# Side-chain choices in a minibinder against an SSI-family subtilisin inhibitor

To settle on a surface of strands and loops, a binder must displace water, replace the hydrogen bonds that water supplied, and fit its side chains among those already there. Here the surface belongs to a subtilisin inhibitor of the SSI family from Pseudonocardiaceae, and the binder has 64 residues. All structures and effects on binding are a prediction model's educated guesses, not measurements.

Target sequence: MLRKFLASAFAVAAAAALATPAEATPTESAYLVLTVSGSQGPTRAGTLRCGPNGGIHHSPDAACAALTQVDGDFDQLNVAPDRACTLQYDPVHVTAFGRWRGKRIDFATTYGNPCVLVVTTGPVFRV

Starting binder: MIEIVLEGNKVFVRNEDEVKYVEYDLDKNGFDPDKIYSMLFEDGKLYVEEDDGTITELKPKSDQ

Predicted structure:
Amino acid sequence: MLRKFLASAFAVAAAAALATPAEATPTESAYLVLTVSGSQGPTRAGTLRCGPNGGIHHSPDAACAALTQVDGDFDQLNVAPDRACTLQYDPVHVTAFGRWRGKRIDFATTYGNPCVLVVTTGPVFRV
Amino acid sequence: MIEIVLEGNKVFVRNEDEVKYVEYDLDKNGFDPDKIYSMLFEDGKLYVEEDDGTITELKPKSDQ
């Protein structure tokens, strides 16, 4: 069964007398739309799927692992607390919208510069 | 702030304060969603970036 058919194959739910739980259910999976906007240039956007991992994302496996450590609580991300960053103000605005294992995610914040974004969120916003 | 939804080969985009989505069909624009490196949005236009750095503006379905 291809990934598309998993997402669109609601027949898996109809066939679920035997097979629906073979893949992540909506309550065990994640689908997030992620955006990153620096002070200049276009907004970068992507998607992240977890359970199974994928999406329009440069490092979906690492991103899903990082989010699992905090159970999808973006406010708790702190992947490299010992890394130092410059104090240069070069703001990066990010958003995450969607669902994490049944929970609605509606996260938006601004990091002071790209270094702070990376040390705080690690692979999560690699879009 | 933009909202983007990917469903199969379709991408739906809107600004947060808008009611209607603009729809794009990735395969009719020549893209497989599993092979896209990034999506970029600027000045009301949606772009796809491929692994080699090529950036292509997508044509919305409503322009057909």
């Amino acid at each position: 069964m291809l990934r598309k058919f998993l997402a669109s194959a609601f027949a898996v739910a109809a066939a679920a007398a035997l097979a629906t739980p073979a893949e992540a259910t909506p309550t065990e999976s994640a689908y997030l739309v992620l955006t990153v906007s620096g002070s200049q240039g276009p907004t970068r956007a992507g998607t992240l799927r977890c359970g199974p991992n994928g999406g329009i994302h440069h490092s979906p496996d690492a991103a899903c692992a990082a989010l699992t450590q905090v159970d999808g609580d973006f406010d708790q991300l702190n992947v490299a607390p010992d890394r130092a960053c410059t104090l240069q103000y070069d703001p990066v605005h990010v958003t995450a919208f969607g669902r994490w294992r049944g929970k609605r995610i509606d996260f938006a914040t601004t990091y002071g510069n790209p270094c702070v974004l990376v040390v705080t969120t690690g692979p999560v916003f690699r879009v | 702030m933009i909202e983007i939804v990917l469903e199969g080969n379709k991408v739906f985009v809107r600004n947060e304060d808008e009611v209607k989505y603009v729809e794009y069909d990735l395969d009719k624009n020549g893209f497989d969603p599993d092979k896209i490196y990034s999506m970029l949005f600027e000045d009301g236009k949606l772009y796809v970036e491929e692994d080699d750095g090529t950036i292509t503006e997508l044509k919305p379905k409503s322009d057909q």

Every swap is made in the binder, on the best design so far, called the incumbent.

Design 1. Q: Phe41 makes a backbone-to-backbone hydrogen bond with target Thr43. Suppose someone swaps phenylalanine 41 to tyrosine. Is that an upgrade for binding? A: Yes, a predicted upgrade, and this becomes the incumbent. The bond persists, and binder Ile4 now meets target Val33. The added hydroxyl has no evident partner, so the contacts do not fully explain the gain.

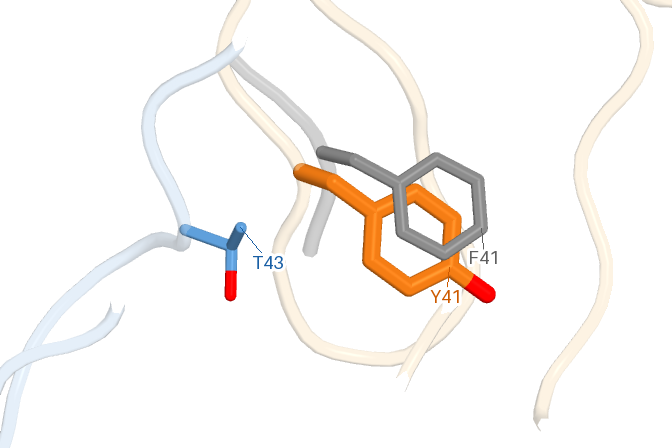
Phenylalanine 41 to tyrosine beside target Thr43, with the old side chain gray, the new one orange and the target blue. In every panel, a dashed line is a polar contact in that particular model; the text goes by what most predictions agree on, which may be fewer bonds.

Design 2. Q: Met1, in a loop, rests against target His93. Suppose methionine 1 to leucine is introduced. What happens to binding? A: Probably little change, by the prediction, and the incumbent stays. Leu1 has no lasting target contact, which suggests that touching His93 is worth little.

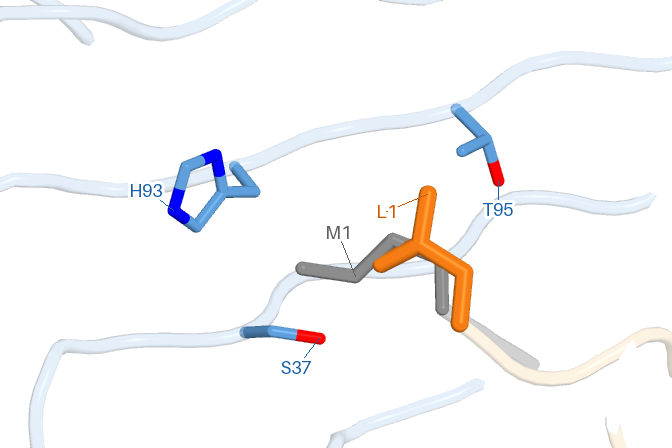
Methionine 1 to leucine, with target Ser37, His93 and Thr95.

Design 3. Q: Leu6, in strand 1, touches target Thr47 and hydrogen-bonds through its backbone to target Tyr31. Leu40, in strand 4, lies against target Pro42 and Arg44. Can leucine 6 to lysine plus leucine 40 to phenylalanine out-bind the incumbent? A: No, it is predicted to fall far short. No reliable binding arrangement emerges, and either the new charge or the larger ring could be responsible.

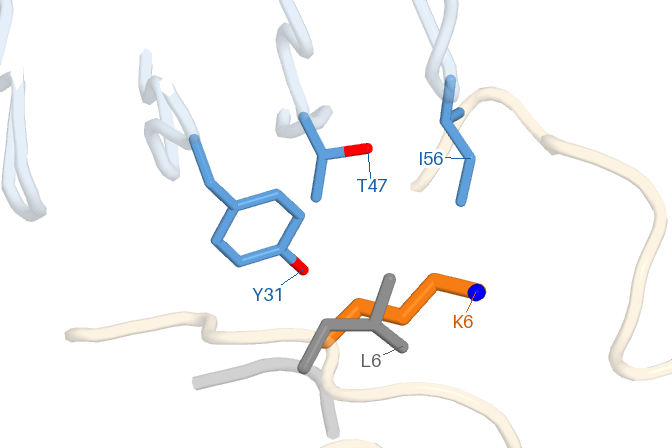
Leucine 6 to lysine, overlaid on the earlier pose, with target Tyr31, Thr47 and Ile56.

Design 4. Q: Does leucine 40 to lysine, at that same contact with target Pro42 and Arg44, improve our hit? A: No, it is a predicted setback, and the binder's placement becomes uncertain. Lysine plausibly loses leucine's branched, nonpolar fit while bringing a positive charge close to arginine.

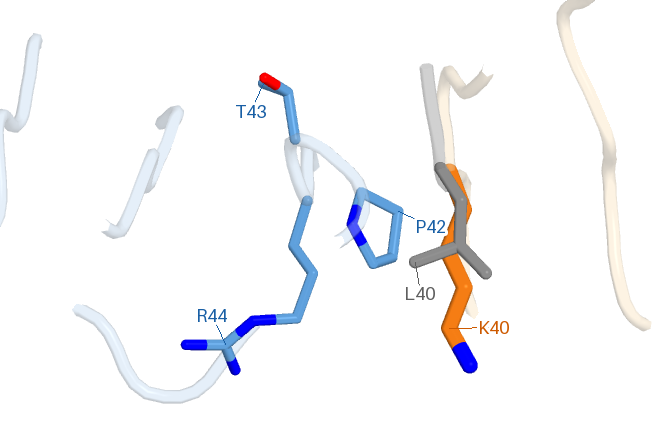
Leucine 40 to lysine, with target Pro42, Thr43 and Arg44.

Design 5. Q: Loop residue Ile36 touches target Ile56, while Tyr37, in strand 4, leans on target His58 and hydrogen-bonds to it through the backbone. Is isoleucine 36 to valine plus tyrosine 37 to lysine worse at binding than the incumbent? A: Yes, far worse as modelled, with no dependable complex. Valine shortens a nonpolar side chain and lysine replaces a ring, but this design cannot separate their effects.

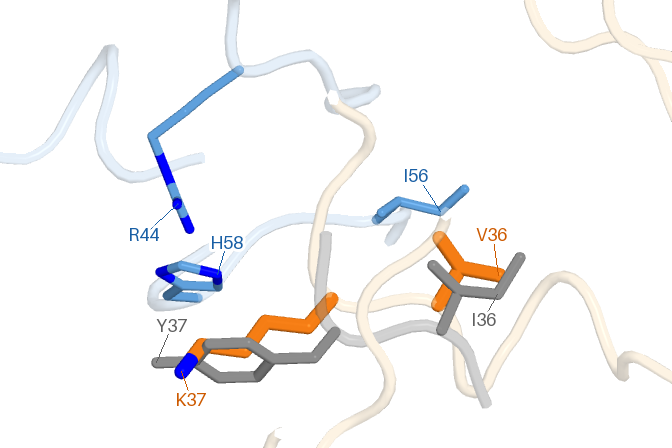
Isoleucine 36 to valine and tyrosine 37 to lysine, overlaid on the earlier pose, with target Arg44, Ile56 and His58.

Design 6. Q: Ile4, in strand 1, touches target Val33. Met39, in strand 4, sits against target Ala45 and pairs with its backbone. True or false: isoleucine 4 to arginine plus methionine 39 to tryptophan outperforms the incumbent. A: False, it is predicted to underperform badly and cannot be placed with confidence. Charge at a nonpolar contact, an oversized ring, or both may be the cause.

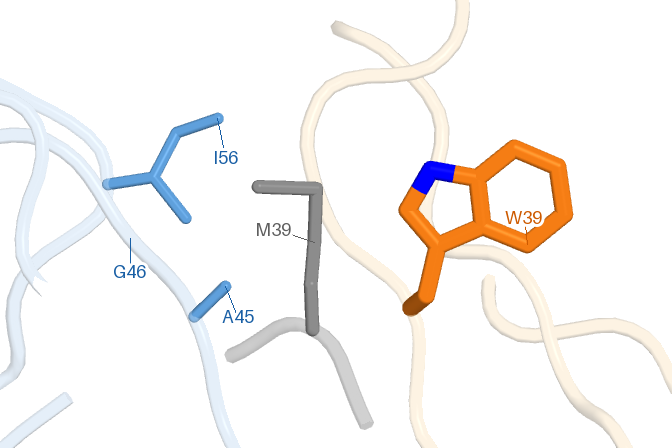
Methionine 39 to tryptophan, with target Ala45, Gly46 and Ile56.

Design 7. Q: Suppose someone swaps leucine 6 to glutamine, where the binder meets target Tyr31 and Thr47. Is that an upgrade? A: No, a large predicted downgrade, leaving no trustworthy pose. Glutamine offers the same backbone groups, so the likely trouble is a polar amide where nonpolar packing is needed, against the target or within the binder.

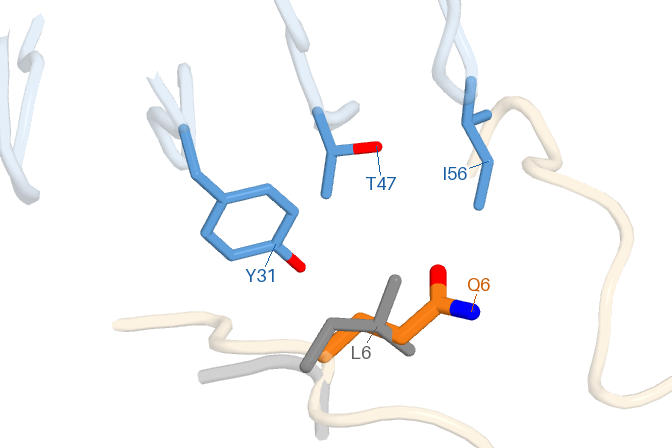
Leucine 6 to glutamine, overlaid on the earlier pose, with target Tyr31, Thr47 and Ile56.

Design 8. Q: Met39 has target Ala45 as its partner for both packing and backbone bonding. Suppose methionine 39 to phenylalanine is introduced. What happens to binding? A: It is expected to improve greatly, giving a new incumbent. Phe39 keeps both interactions and also reaches target Ile56, while binder Leu6 takes over from Ile4 against target Val33. The flat, rigid ring probably covers this nonpolar patch better than flexible methionine.

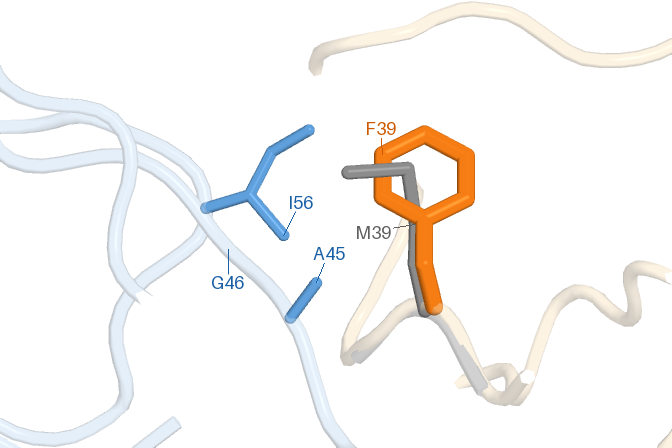
Methionine 39 to phenylalanine, with target Ala45, Gly46 and Ile56.

Design 9. Q: Leu40 still spans target Pro42 and Arg44. Can leucine 40 to glutamine out-bind the incumbent? A: No, its computed binding falls far short. Gln40 keeps Pro42 but loses Arg44. Leucine's hydrocarbon presumably suits the proline ring and arginine's carbon stem better than an amide does.

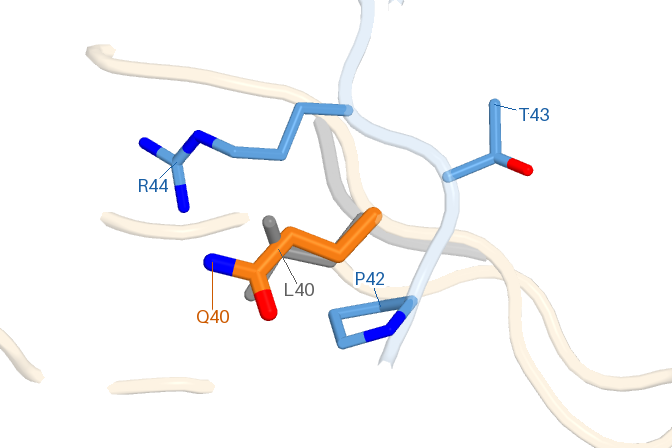
Leucine 40 to glutamine, with target Pro42, Thr43 and Arg44.

Design 10. Q: Ser38, in strand 4, hydrogen-bonds to the backbone of target Ala45. Does serine 38 to threonine improve our hit? A: No, it is a severe predicted setback, without a credible bound structure. Threonine retains a hydroxyl, so its extra methyl may crowd the site or turn that hydroxyl away.

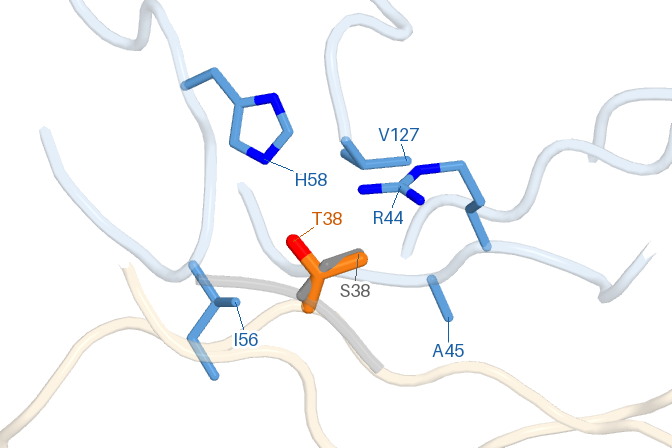
Serine 38 to threonine, overlaid on the earlier pose, with target Arg44, Ala45, Ile56, His58 and Val127.

Design 11. Q: Leu6 now touches target Val33 and Thr47, and Glu42, in strand 4, touches target Pro42. Is leucine 6 to valine plus glutamate 42 to lysine worse at binding than the incumbent? A: No, it is predicted to be better, and both swaps carry forward. Val6 keeps Thr47, gives up Val33 and recovers the backbone hydrogen bond to target Tyr31, which the previous incumbent lacks. Lys42 still touches Pro42. Valine's liking for strands or the charge reversal could help, but neither is isolated.

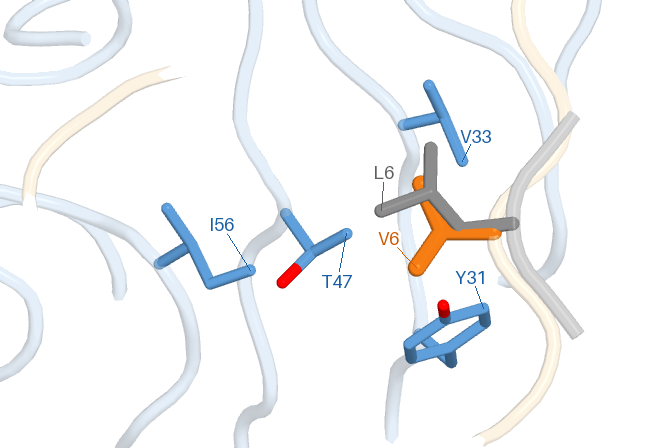
Leucine 6 to valine, with target Tyr31, Val33, Thr47 and Ile56.

Design 12. Q: Tyr37 lies against target His58 and now hydrogen-bonds to it through both backbone and side chain. True or false: tyrosine 37 to lysine outperforms the incumbent. A: False, the two are predicted to tie, so tyrosine stays. Lys37 still touches His58 but loses the bonds, and binder Ile4 meets target Ala45. This tolerance casts suspicion on Val36 in design 5, although the background there differs.

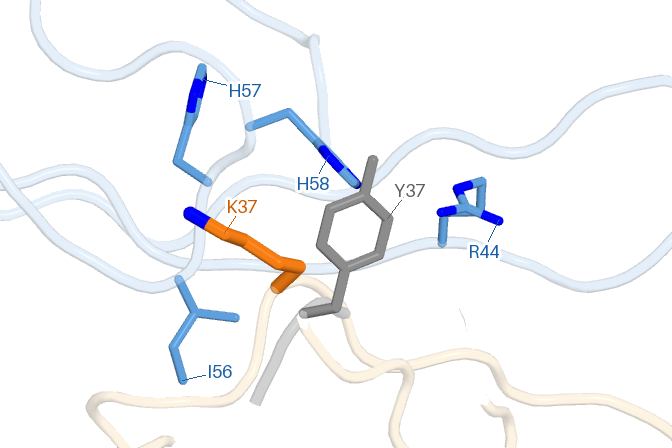
Tyrosine 37 to lysine, with target Arg44, Ile56, His57 and His58.

Design 13. Q: Phe39 covers target Ala45 and Ile56 and pairs with the Ala45 backbone. Suppose someone swaps phenylalanine 39 to leucine. Is that an upgrade? A: No, more of a wash in the model, and the incumbent stays. Leu39 preserves those contacts, while binder Ser38 trades its bond to Ala45 for bonds to target Arg44 and His58. A nonpolar shape that fits seems to matter more than aromaticity.

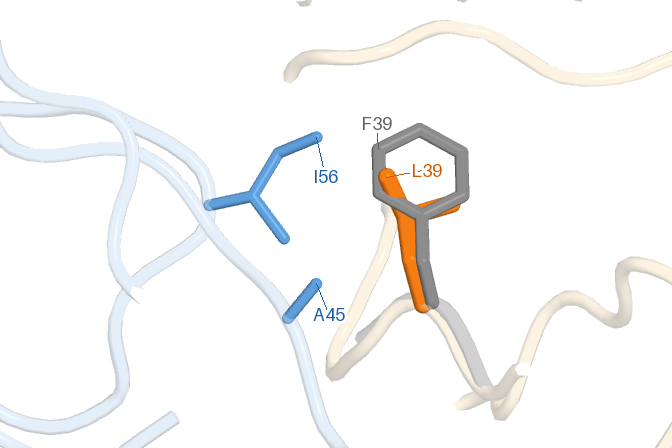
Phenylalanine 39 to leucine, with target Ala45 and Ile56.

Design 14. Q: Ile36 rests on target Ile56. Suppose isoleucine 36 to phenylalanine is introduced. What happens to binding? A: It is expected to weaken sharply, and no convincing complex forms in the model. Both residues are nonpolar, so the ring's size or shape is the likely obstacle.

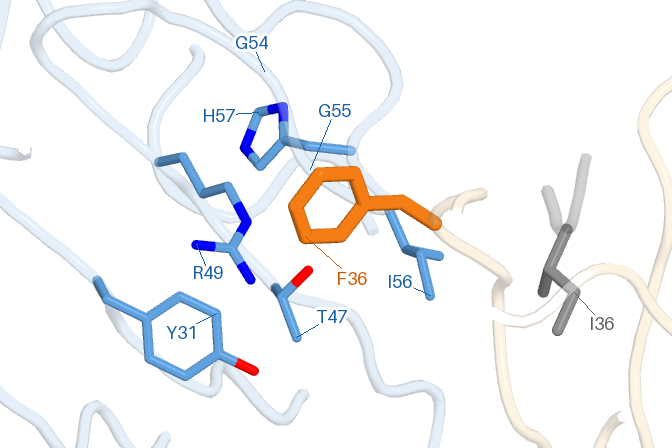
Isoleucine 36 to phenylalanine, overlaid on the earlier pose, with target residues including Tyr31, Thr47 and Ile56.

Design 15. Q: Tyr37 engages target His58, and Phe39 engages target Ala45 and Ile56. Can tyrosine 37 to glutamine plus phenylalanine 39 to glutamate out-bind the incumbent? A: No, it is predicted to fall far short, with its position unresolved. A carboxylate on the nonpolar patch is a plausible cause, though glutamine may contribute.

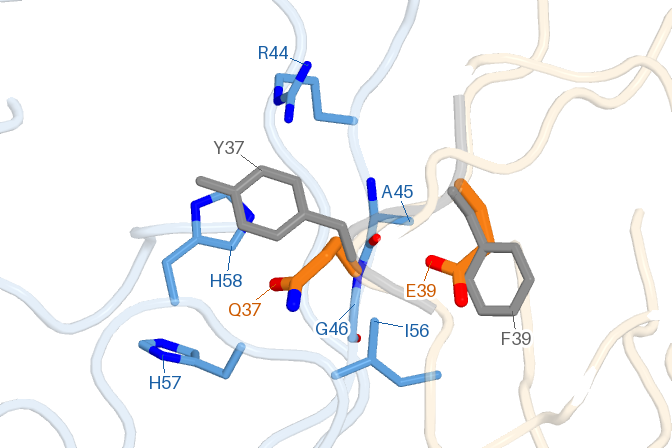
Tyrosine 37 to glutamine and phenylalanine 39 to glutamate, overlaid on the earlier pose, with target residues including Ala45, Ile56 and His58.

Design 16. Q: Val6 meets target Tyr31 and Thr47, while loop residue Pro33 only grazes target Ile56. Does valine 6 to isoleucine plus proline 33 to isoleucine improve our hit? A: No, the prediction is a lateral change, and the incumbent stays. Ile6 keeps valine's contacts and Ile33 settles against Ile56, but binder Tyr37 loses its side-chain bond to target His58. The changes may cancel, or each may matter little.

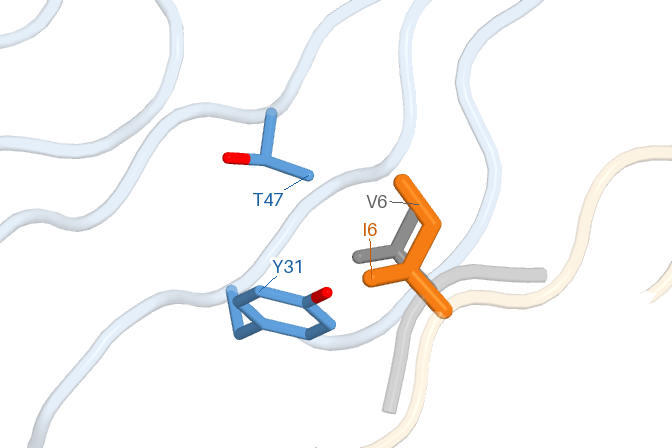
Valine 6 to isoleucine, with target Tyr31 and Thr47.

Design 17. Q: Leu40 lies across target Pro42 and Arg44, and Tyr41 pairs with the backbone of target Thr43. Is leucine 40 to serine plus tyrosine 41 to phenylalanine worse at binding than the incumbent? A: Yes, far worse by prediction, with no secure placement. Serine removes most of a nonpolar side chain and phenylalanine undoes design 1, so both may contribute.

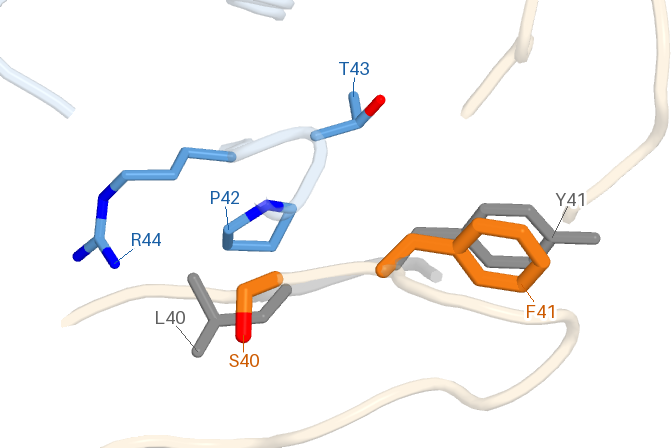
Leucine 40 to serine and tyrosine 41 to phenylalanine, with target Pro42, Thr43 and Arg44.

The best overall is design 11, which carries Val6, Phe39, Tyr41 and Lys42. Its interface is confidently modelled, and it is predicted to bind far better than the start.

Final binder: MIEIVVEGNKVFVRNEDEVKYVEYDLDKNGFDPDKIYSFLYKDGKLYVEEDDGTITELKPKSDQ

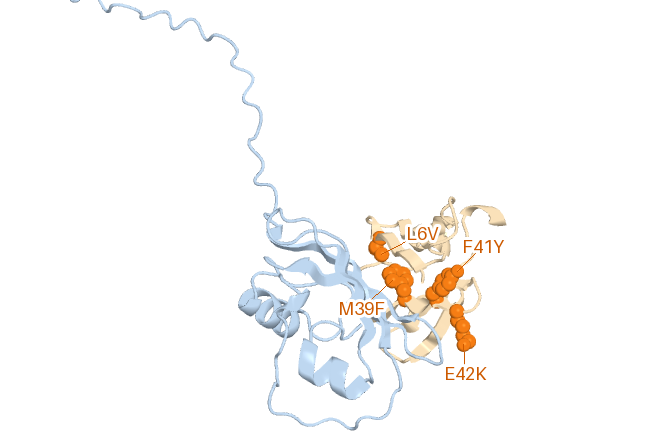
The final complex, with the target pale blue, the binder pale orange and side chains that differ from the start as orange spheres.

The predictions favor a binder whose strand 4 pairs with the target backbone at Thr43 and Ala45, supported by well-fitted nonpolar side chains. That means phenylalanine or leucine at binder position 39 against target Ala45 and Ile56, leucine at 40 against target Pro42 and Arg44, and isoleucine at 36 against target Ile56. Position 6, beside target Tyr31 and Thr47, suits a branched hydrocarbon such as valine. Among polar residues, the predictions favor serine at 38 and tyrosine at 41, and the best design retains a salt bridge from binder Glu49 to target Arg44. Binder positions 1 and 37 appear more forgiving.

The swaps to avoid, on these predictions, are glutamine at 6, glutamine or lysine at 40, threonine at 38 and phenylalanine at 36. Valine at 36 and tryptophan or glutamate at 39 are also suspect, though each appears only alongside another swap.